Binder mutations at the tryptophan loop of a bacterial flavodoxin

A tryptophan in a glycine-rich loop is the landmark of this site on bacterial flavodoxin, a small electron-transfer protein. On one side of it lies a loop of serine, cysteine and threonine, and on the other a helical surface rich in acidic residues. The binder is a 69-residue minibinder. All the structures here are predicted, and each outcome reflects a model's assessment of the interface, with nothing measured.

Target sequence: MKKISIIYGSCTDHTKDAAEQIAALLAEYSPEVLNVAECNAESFTSADFLILGTSTWGCGDLQDDWVDVLDQLKTTDLSGKRVALFGLGDSSSFSDTFVDGMGELYEFFSDKNCQIVGSVSADGYSFDSSRAFINDEFVGLPLDSDNEDHLTKERIVAWVGGLKSSL

Starting binder sequence: MSALYRRFERAFIEAADEFLRRGIPISARAMVEALRDRADGVTPAELRRALLRLTKDYAAEHGIPYPEQ

Folding the sequences together gives this model.
């Protein structure tokens, strides 16, 4: 019995909407969808597979509810957890910090020895720079509701389809 | 308004004004780097939270776009 938790941080619902679309595509696994503002360390340790989403603020800042939870997780053992990441960004107006919030989550959970899965090719994305772009791939799924919202659904469908081999 | 907000407000404004003069983008992460040496007795998470709040307020006051994406 695999417990999937989808945990998102957002003030504007775009990240929440993505989390809900992901959950719908994983309905056979009965995933739990949680706002990170309401989470504690147990929200993370109780899951077998974590799908974590964040917005990006301004010039590359992580969403502030995530900052609080990451502080709680510093002393928490998450070794070996499988983690897939998604992030919202603006590839036009903030192209040099595109989805940097997701990049910060990647850095944290990699340092906790989590197994990061669900990398995404840069094909179809136009941006200048990203902390989430490592070794010629995104470490998770970038979404751009501000400029490319017509692609959001198909990006999520393809990504979740690929994730199922890691469940 | 938190005690850490008040403690760092002046130093934050000085650093942020310098960033604007030099054309350097303002972010909470950049301000953490700039103010790290003044953070005795403050955990990294506490500092980040206070400076994120200050960054948002500074951006709003100066008409700098700082949207959630």
């Amino acid at each position: 019995m695999k417990k999937i938790s989808i945990i998102y941080g957002s003030c504007t619902d775009h990240t929440k909407d993505a989390a809900e679309q992901i959950a719908a595509l994983l309905a056979e696994y009965s995933p739990e969808v949680l706002n990170v503002a309401e989470c504690n360390a147990e929200s993370f340790t109780s899951a077998d597979f974590l799908i974590l989403g964040t917005s990006t603020w301004g010039c590359g800042d992580l969403q502030d509810d995530w900052v609080d939870v990451l502080d709680q997780l510093k002393t928490t053992d998450l070794s070996g957890k499988r983690v897939a990441l998604f992030g919202l960004g603006d590839s036009s107006s903030f192209s040099d910090t595109f989805v940097d919030g997701m990049g910060e989550l990647y850095e944290f959970f990699s340092d906790k020895n989590c197994q990061i899965v669900g990398s995404v090719s840069a094909d179809g994305y136009s941006f200048d720079s990203s902390r989430a772009f490592i070794n010629d791939e995104f470490v998770g799924l970038p979404l751009d509701s501000d400029n490319e919202d017509h692609l959001t659904k198909e990006r999520i469908v393809a990504w979740v389809g690929g994730l199922k081999s890691s469940l | 308004m938190s005690a850490l907000y008040r403690r760092f407000e002046r130093a934050f404004i000085e650093a942020a004004d310098e960033f604007l003069r030099r054309g350097i983008p303002i972010s909470a992460r950049a301000m953490v780097e700039a103010l790290r040496d003044r953070a005795d007795g403050v955990t990294p998470a506490e500092l980040r939270r206070a400076l994120l709040r200050l960054t948002k307020d500074y951006a709003a006051e100066h008409g700098i776009p700082y949207p959630e994406q």

In the starting model, the binder's second helix and the loop before it meet the target's Cys59 and Asp61, its third helix runs past the acidic surface, and its C-terminal tail lies among the loops around Trp57. Each step mutates the incumbent, the best design so far, and is compared with it. Mutations always refer to the binder.

Step 1. Pro25→Leu + Arg29→Trp is computed to be unfavorable. In the incumbent, Pro25 rests against the target's Cys59, while Arg29 makes a backbone hydrogen bond to the target's Asp61 and sits near the like charge of its Arg131. The variant cannot be placed reliably, so there are no new contacts to read. Leucine may loosen the loop, or tryptophan may be too bulky for this polar spot, but the two effects cannot be separated.

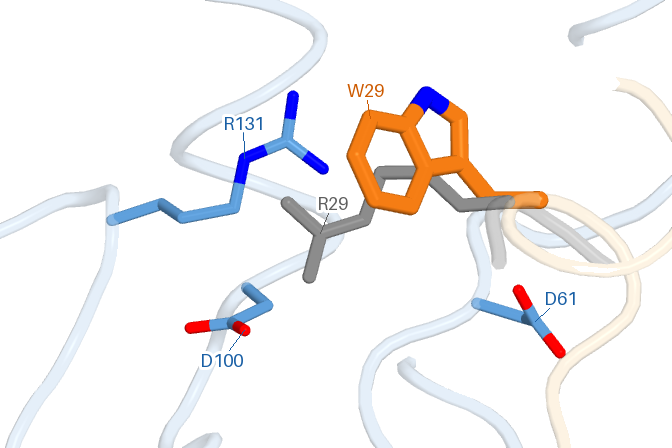
Arg29→Trp near the target's Asp61, Asp100 and Arg131, with the old side chain in gray, the new one in orange and target residues in blue. Dashes in these pictures mark polar contacts in a single prediction; the text goes by what most predictions agree on, which may be fewer bonds.

Step 2. Pro67→Ala + Glu68→Gln also comes out unfavorable in the calculation. Pro67 touches the target's Phe94 and pairs its backbone with Gly58. Glu68 hydrogen-bonds to the target's Ser10 and Ser55 and to the backbone of Cys11 and Thr12, with Trp57 alongside. Such a nest of hydroxyls and backbone amides is well suited to an anion. Glutamine keeps the shape but drops the charge, and alanine makes the tail more flexible. Either could explain why the binding mode becomes uncertain.

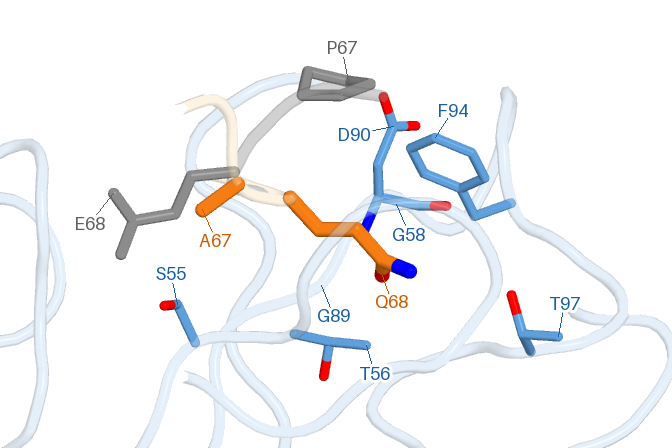
Pro67→Ala + Glu68→Gln, with the target's Ser55, Thr56, Gly58 and Phe94.

Step 3. For Lys56→Ala + Glu68→Asn, the computed effect is unfavorable. The binder's Lys56 lies against the target's Trp57 and forms a salt bridge with Asp64, and alanine is too short for either role. Asparagine at 68 is both neutral and shorter than glutamate. The model finds no dependable arrangement for this variant, and with both sides of Trp57 altered, neither mutation can take the blame alone.

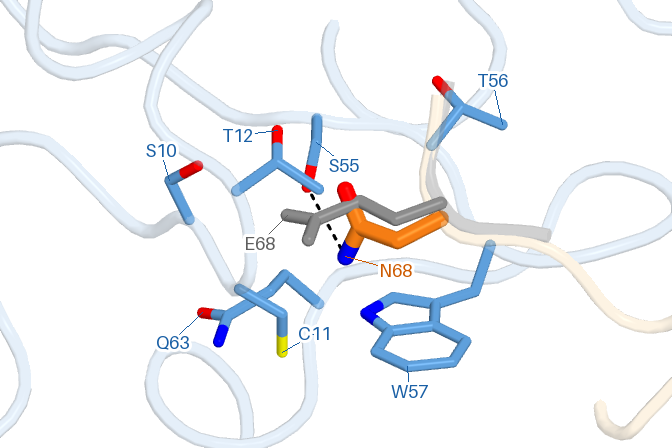
Glu68→Asn among the target's Ser10, Cys11, Thr12, Ser55 and Trp57.

Step 4. Pro67→Gln, on its own, is computed to be unfavorable. The incumbent's contacts with the target's Gly58 and Phe94 give way to an uncertain placement. Glutamine could in principle make the same backbone hydrogen bond, so the likelier loss is the proline ring, which offers Phe94 a nonpolar surface and restrains the tail just ahead of Glu68.

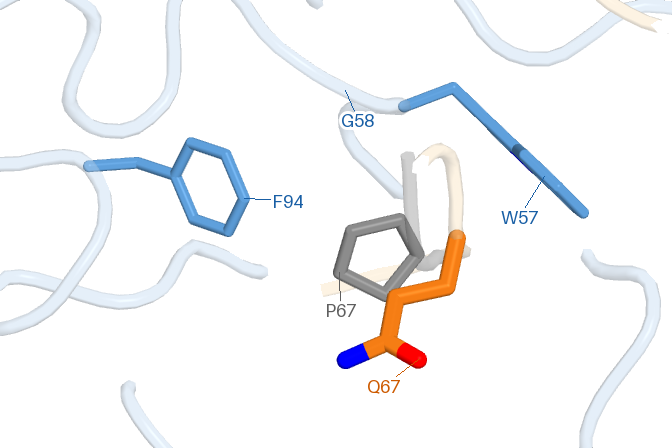
Pro67→Gln beside the target's Trp57, Gly58 and Phe94.

Step 5. The prediction for Ala28→Pro + Glu68→Arg is unfavorable. The binder's Ala28 hydrogen-bonds through its backbone to the target's Asp61, and proline has no amide hydrogen to donate to a carboxylate. Arginine, meanwhile, brings a long cation to the donor-rich pocket that held Glu68. Both are plausible liabilities, and the variant's poorly defined position does not distinguish them.

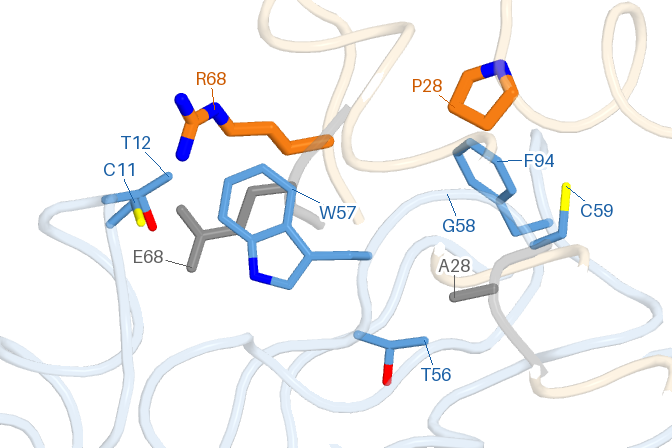
Ala28→Pro + Glu68→Arg, with the target's Cys11, Thr12, Trp57 and Cys59.

Step 6. Glu68→Leu is computed to be unfavorable, and no trustworthy complex emerges. Here position 68 changes alone. Leucine might lean against the target's Trp57, but its side chain cannot accept hydrogen bonds from Ser10, Ser55 or the backbone of Cys11 and Thr12. Nonpolar contact appears to be a poor exchange for that network.

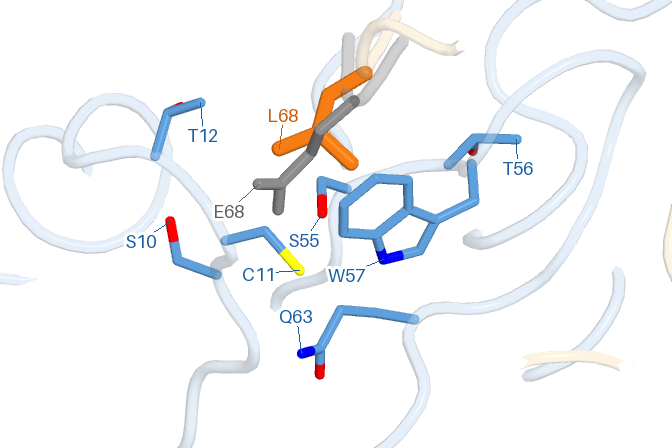
Glu68→Leu, with the target's Ser10, Cys11, Thr12, Ser55 and Trp57.

Step 7. With Pro67→Glu + Gln69→Met, the calculation returns an unfavorable result. The binder's terminal Gln69 pairs its backbone with the target's Thr56, hydrogen-bonds to the backbone of Gly58 and Asp90, and nestles against Gly89 and Phe94. Methionine has similar reach but no side-chain amide, while glutamate at 67 removes the ring and adds negative charge near an acidic target. The variant's placement is unresolved, and since losing the proline was already costly in step 4, this says little about methionine itself.

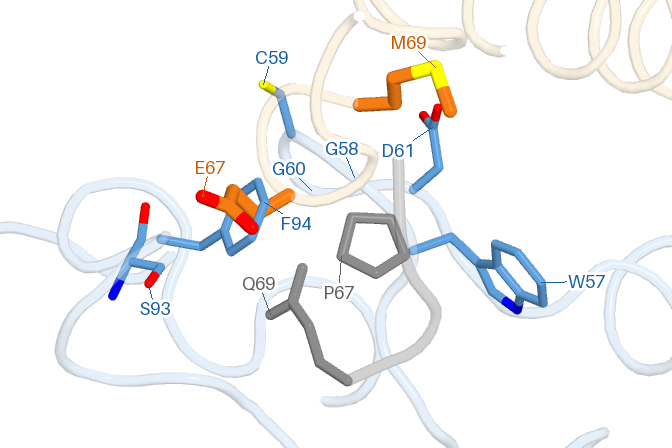
Pro67→Glu + Gln69→Met, laid onto the earlier design's pose, with the target's Trp57, Gly58, Asp61 and Phe94.

Step 8. Glu68→Ile proves unfavorable in the model, which again fails to seat the binder convincingly. Like leucine, isoleucine leaves the donors of the target's Ser10–Thr12 loop without a side-chain partner. That differently branched hydrocarbons fare alike suggests the problem is their chemistry more than their shape.

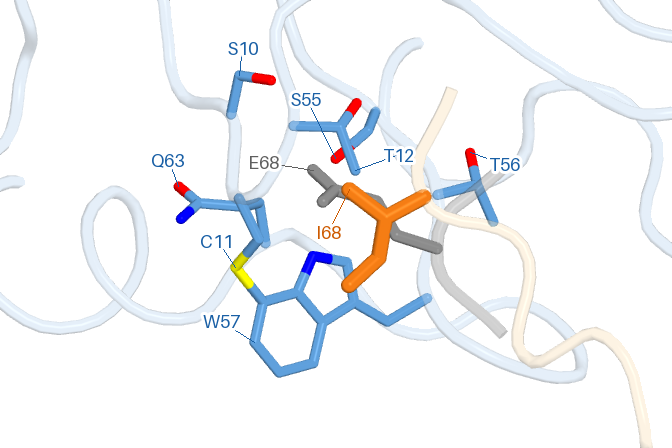
Glu68→Ile next to the target's Ser10, Cys11, Thr12, Ser55 and Trp57.

Step 9. Arg48→Tyr is computed to be favorable and becomes the incumbent. Arg48, on the binder's third helix, touched the target's Val67 and formed a salt bridge with Glu104. Tyrosine keeps the Val67 contact, adds one with Leu62, and hydrogen-bonds to both Glu104 and the Leu62 backbone. The binder's Arg29 now takes up a salt bridge with Glu104, so that acid still has a cationic partner. The gain probably comes from matching a mixed surface, with a ring for the aliphatic residues and a hydroxyl for the polar groups.

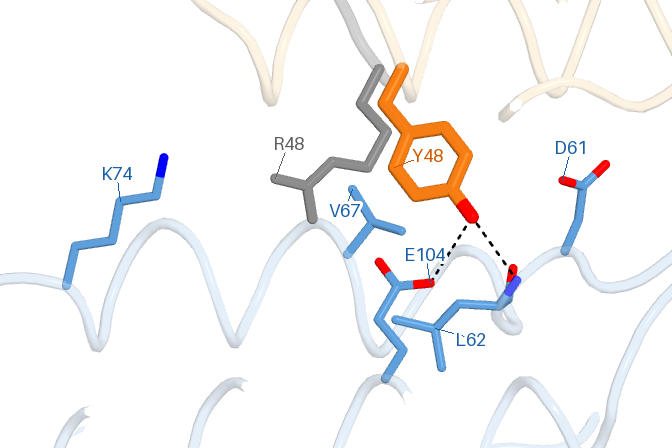
Arg48→Tyr near the target's Leu62, Val67 and Glu104.

Step 10. Gln69→Asn, tried on the new incumbent, gives an unfavorable computed result and an ill-defined complex. Asparagine retains the amide but is a methylene shorter. It may be unable to reach the backbone of the target's Gly58 and Asp90 while the binder's main chain stays paired with Thr56, which would make length important here.

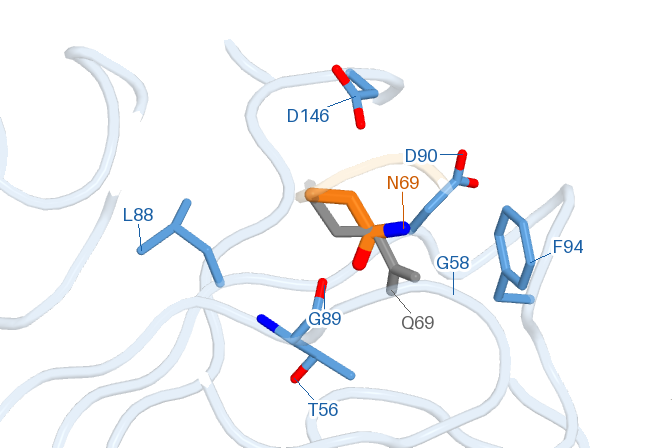
Gln69→Asn among the target's Thr56, Gly58, Gly89, Asp90 and Phe94.

Step 11. Leu52→Pro is computed to be strongly unfavorable. Leu52 sits within the binder's third helix and lies against the target's Asp61 and Asp64. Proline shortens the side chain and removes a helical backbone hydrogen bond, so it probably distorts the helix that also carries Tyr48, Arg49 and Lys56. The variant has no credible placement, and the damage may owe as much to the fold as to the lost contact.

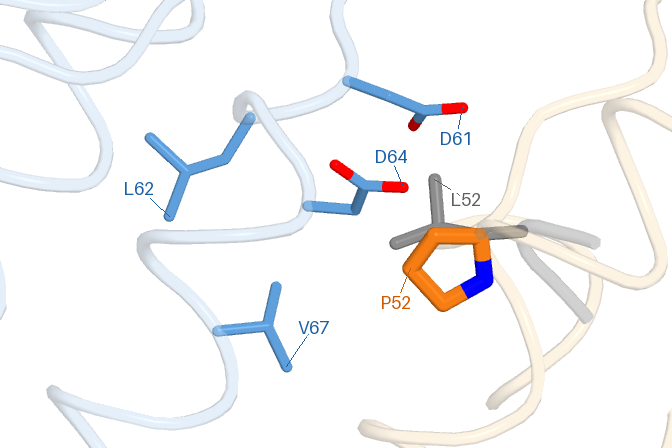
Leu52→Pro facing the target's Asp61, Leu62, Asp64 and Val67.

Step 12. The computed effect of Glu68→Asp is unfavorable. This time the binder stays seated. Aspartate keeps the hydrogen bonds to the target's Ser55 and to the backbone of Cys11 and Thr12, and adds one to Trp57, while the binder's Tyr48 gains one to Asp61. However, the hydrogen bond to the Thr12 side chain disappears, as does the close packing with Ser10, Cys11 and Ser55. The carboxylate seems sufficient to hold the pose, but glutamate's extra length appears to fill the pocket better.

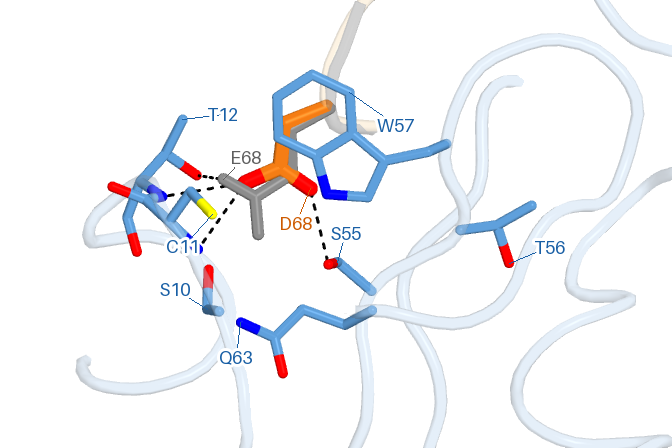
Glu68→Asp, with the target's Ser10, Cys11, Thr12, Ser55 and Trp57.

Step 13. Ala45→Leu is computed to be strongly favorable, and it joins Tyr48 in the incumbent. Near the start of the binder's third helix, alanine reached only the target's Asp71. Leucine keeps that contact and extends to Leu70. It suits a helix and probably covers nonpolar surface that a methyl group left open, continuing the patch that Tyr48 makes with the target's Leu62 and Val67.

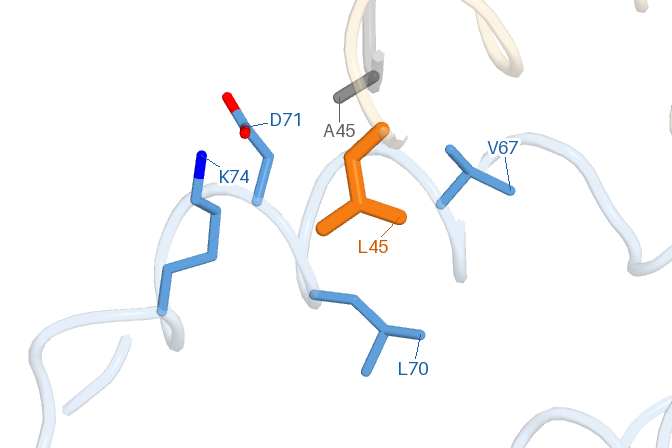
Ala45→Leu beside the target's Val67, Leu70, Asp71 and Lys74.

Step 14. Ala34→Val + Glu61→Ala comes out favorable in the prediction, and both mutations are carried forward. These positions, in the binder's second and third helices, make no persistent contact with the target before or after, so the contacts do not explain the gain. Altered packing within the binder or less negative charge near an acidic target could contribute, but neither mutation is tested alone.

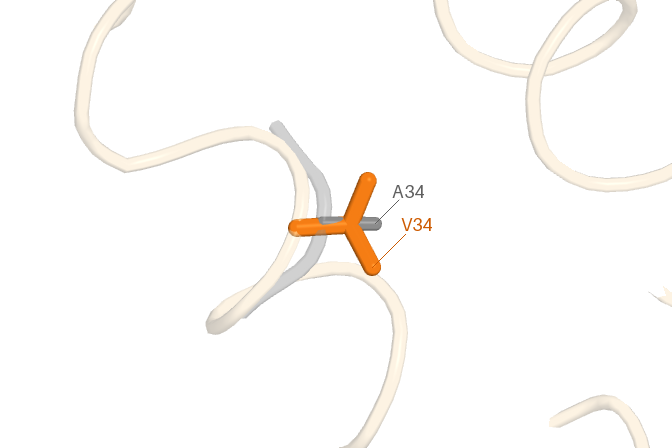
Ala34→Val, with no target residue close enough to be drawn.

Step 15. For Arg29→Ala + Tyr48→Arg, the computed outcome is strongly unfavorable, and the binder's position becomes uncertain. Alanine gives up the salt bridge from Arg29 to the target's Glu104, although it also removes a like charge from beside Arg131. Restoring Arg48 sacrifices the tyrosine's fit against Leu62 and its hydrogen bonds. The starting design was seated with Arg48, which hints that Arg29 matters too, but the pair does not establish its share.

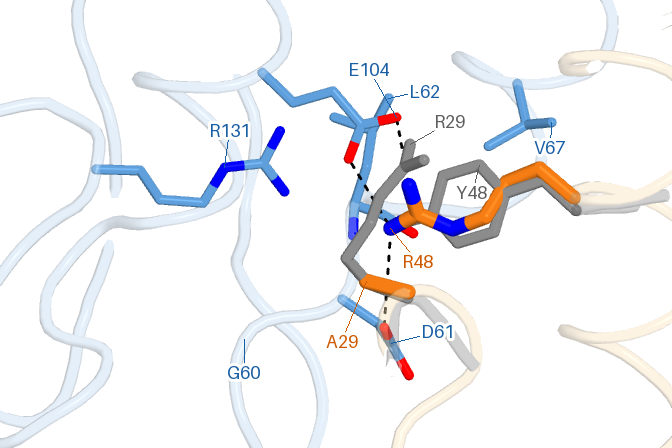
Arg29→Ala + Tyr48→Arg, with the target's Asp61, Leu62, Val67, Glu104 and Arg131.

Step 16. Glu68→Leu, now on the current incumbent, is computed to be strongly unfavorable. Glutamate here still hydrogen-bonds to the target's Ser55 and to the backbone of Cys11 and Thr12, and with leucine the complex again loses definition. The drop is larger than in step 6, perhaps because there is more to lose. The improved helix apparently cannot compensate for the missing carboxylate.

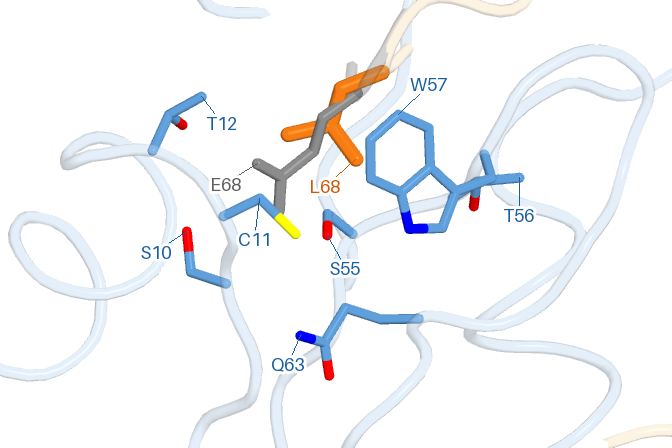
Glu68→Leu among the target's Ser10, Cys11, Thr12, Ser55 and Trp57.

Step 17. Glu68→Lys has a strongly unfavorable computed effect. Lysine puts a positively charged donor where glutamate accepted hydrogen bonds from the target's Ser55 and the Cys11–Thr12 backbone, and the model cannot settle on a binding mode. Although the target is acidic overall, this pocket appears to want an anion.

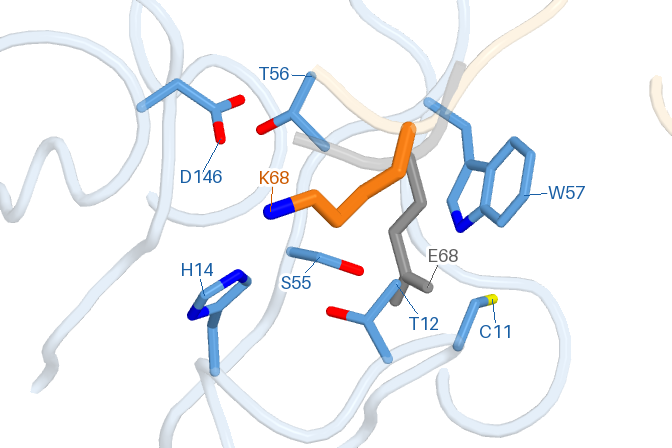
Glu68→Lys near the target's Cys11, Thr12, His14, Ser55 and Trp57.

The best design is the incumbent from step 14, carrying Ala34→Val + Ala45→Leu + Arg48→Tyr + Glu61→Ala. Its computed interface is much more favorable than the starting one and is predicted with confidence.

Final binder sequence: MSALYRRFERAFIEAADEFLRRGIPISARAMVEVLRDRADGVTPLELYRALLRLTKDYAAAHGIPYPEQ

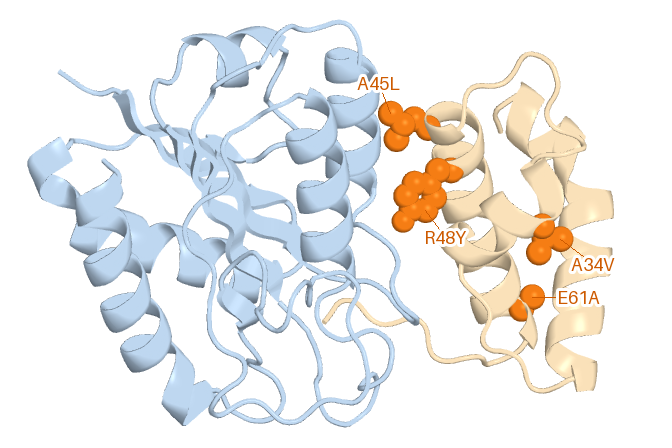
The whole final complex, with the target in pale blue, the binder in pale orange and the side chains that differ from the start as orange spheres.

The predictions favor a binder whose tail fits the target's loops closely. They call for proline at 67 against Gly58 and Phe94, glutamate at 68 in the pocket formed by Ser10, Cys11, Thr12 and Ser55, and glutamine at 69 reaching the backbone of Gly58 and Asp90. At 68 and 69, even a shorter side chain with the same functional group is disfavored.

The modelled gains at the interface come from the binder's third helix, with leucine at 45 reaching the target's Leu70 and tyrosine at 48 spanning Leu62, Val67 and Glu104. Leu52 lies between these and Lys56. In the final model, the binder's Arg29, Arg49 and Lys56 pair with the target's Glu104, Asp68 and Asp64, and the backbone at 28 and 29 holds Asp61, though none of these interactions is tested in isolation. Val34 and Ala61 are favored as a pair, for reasons that remain unclear. What the predictions argue against is a nonpolar or positive side chain at 68, loss of the proline at 67, and a proline within the third helix at 52.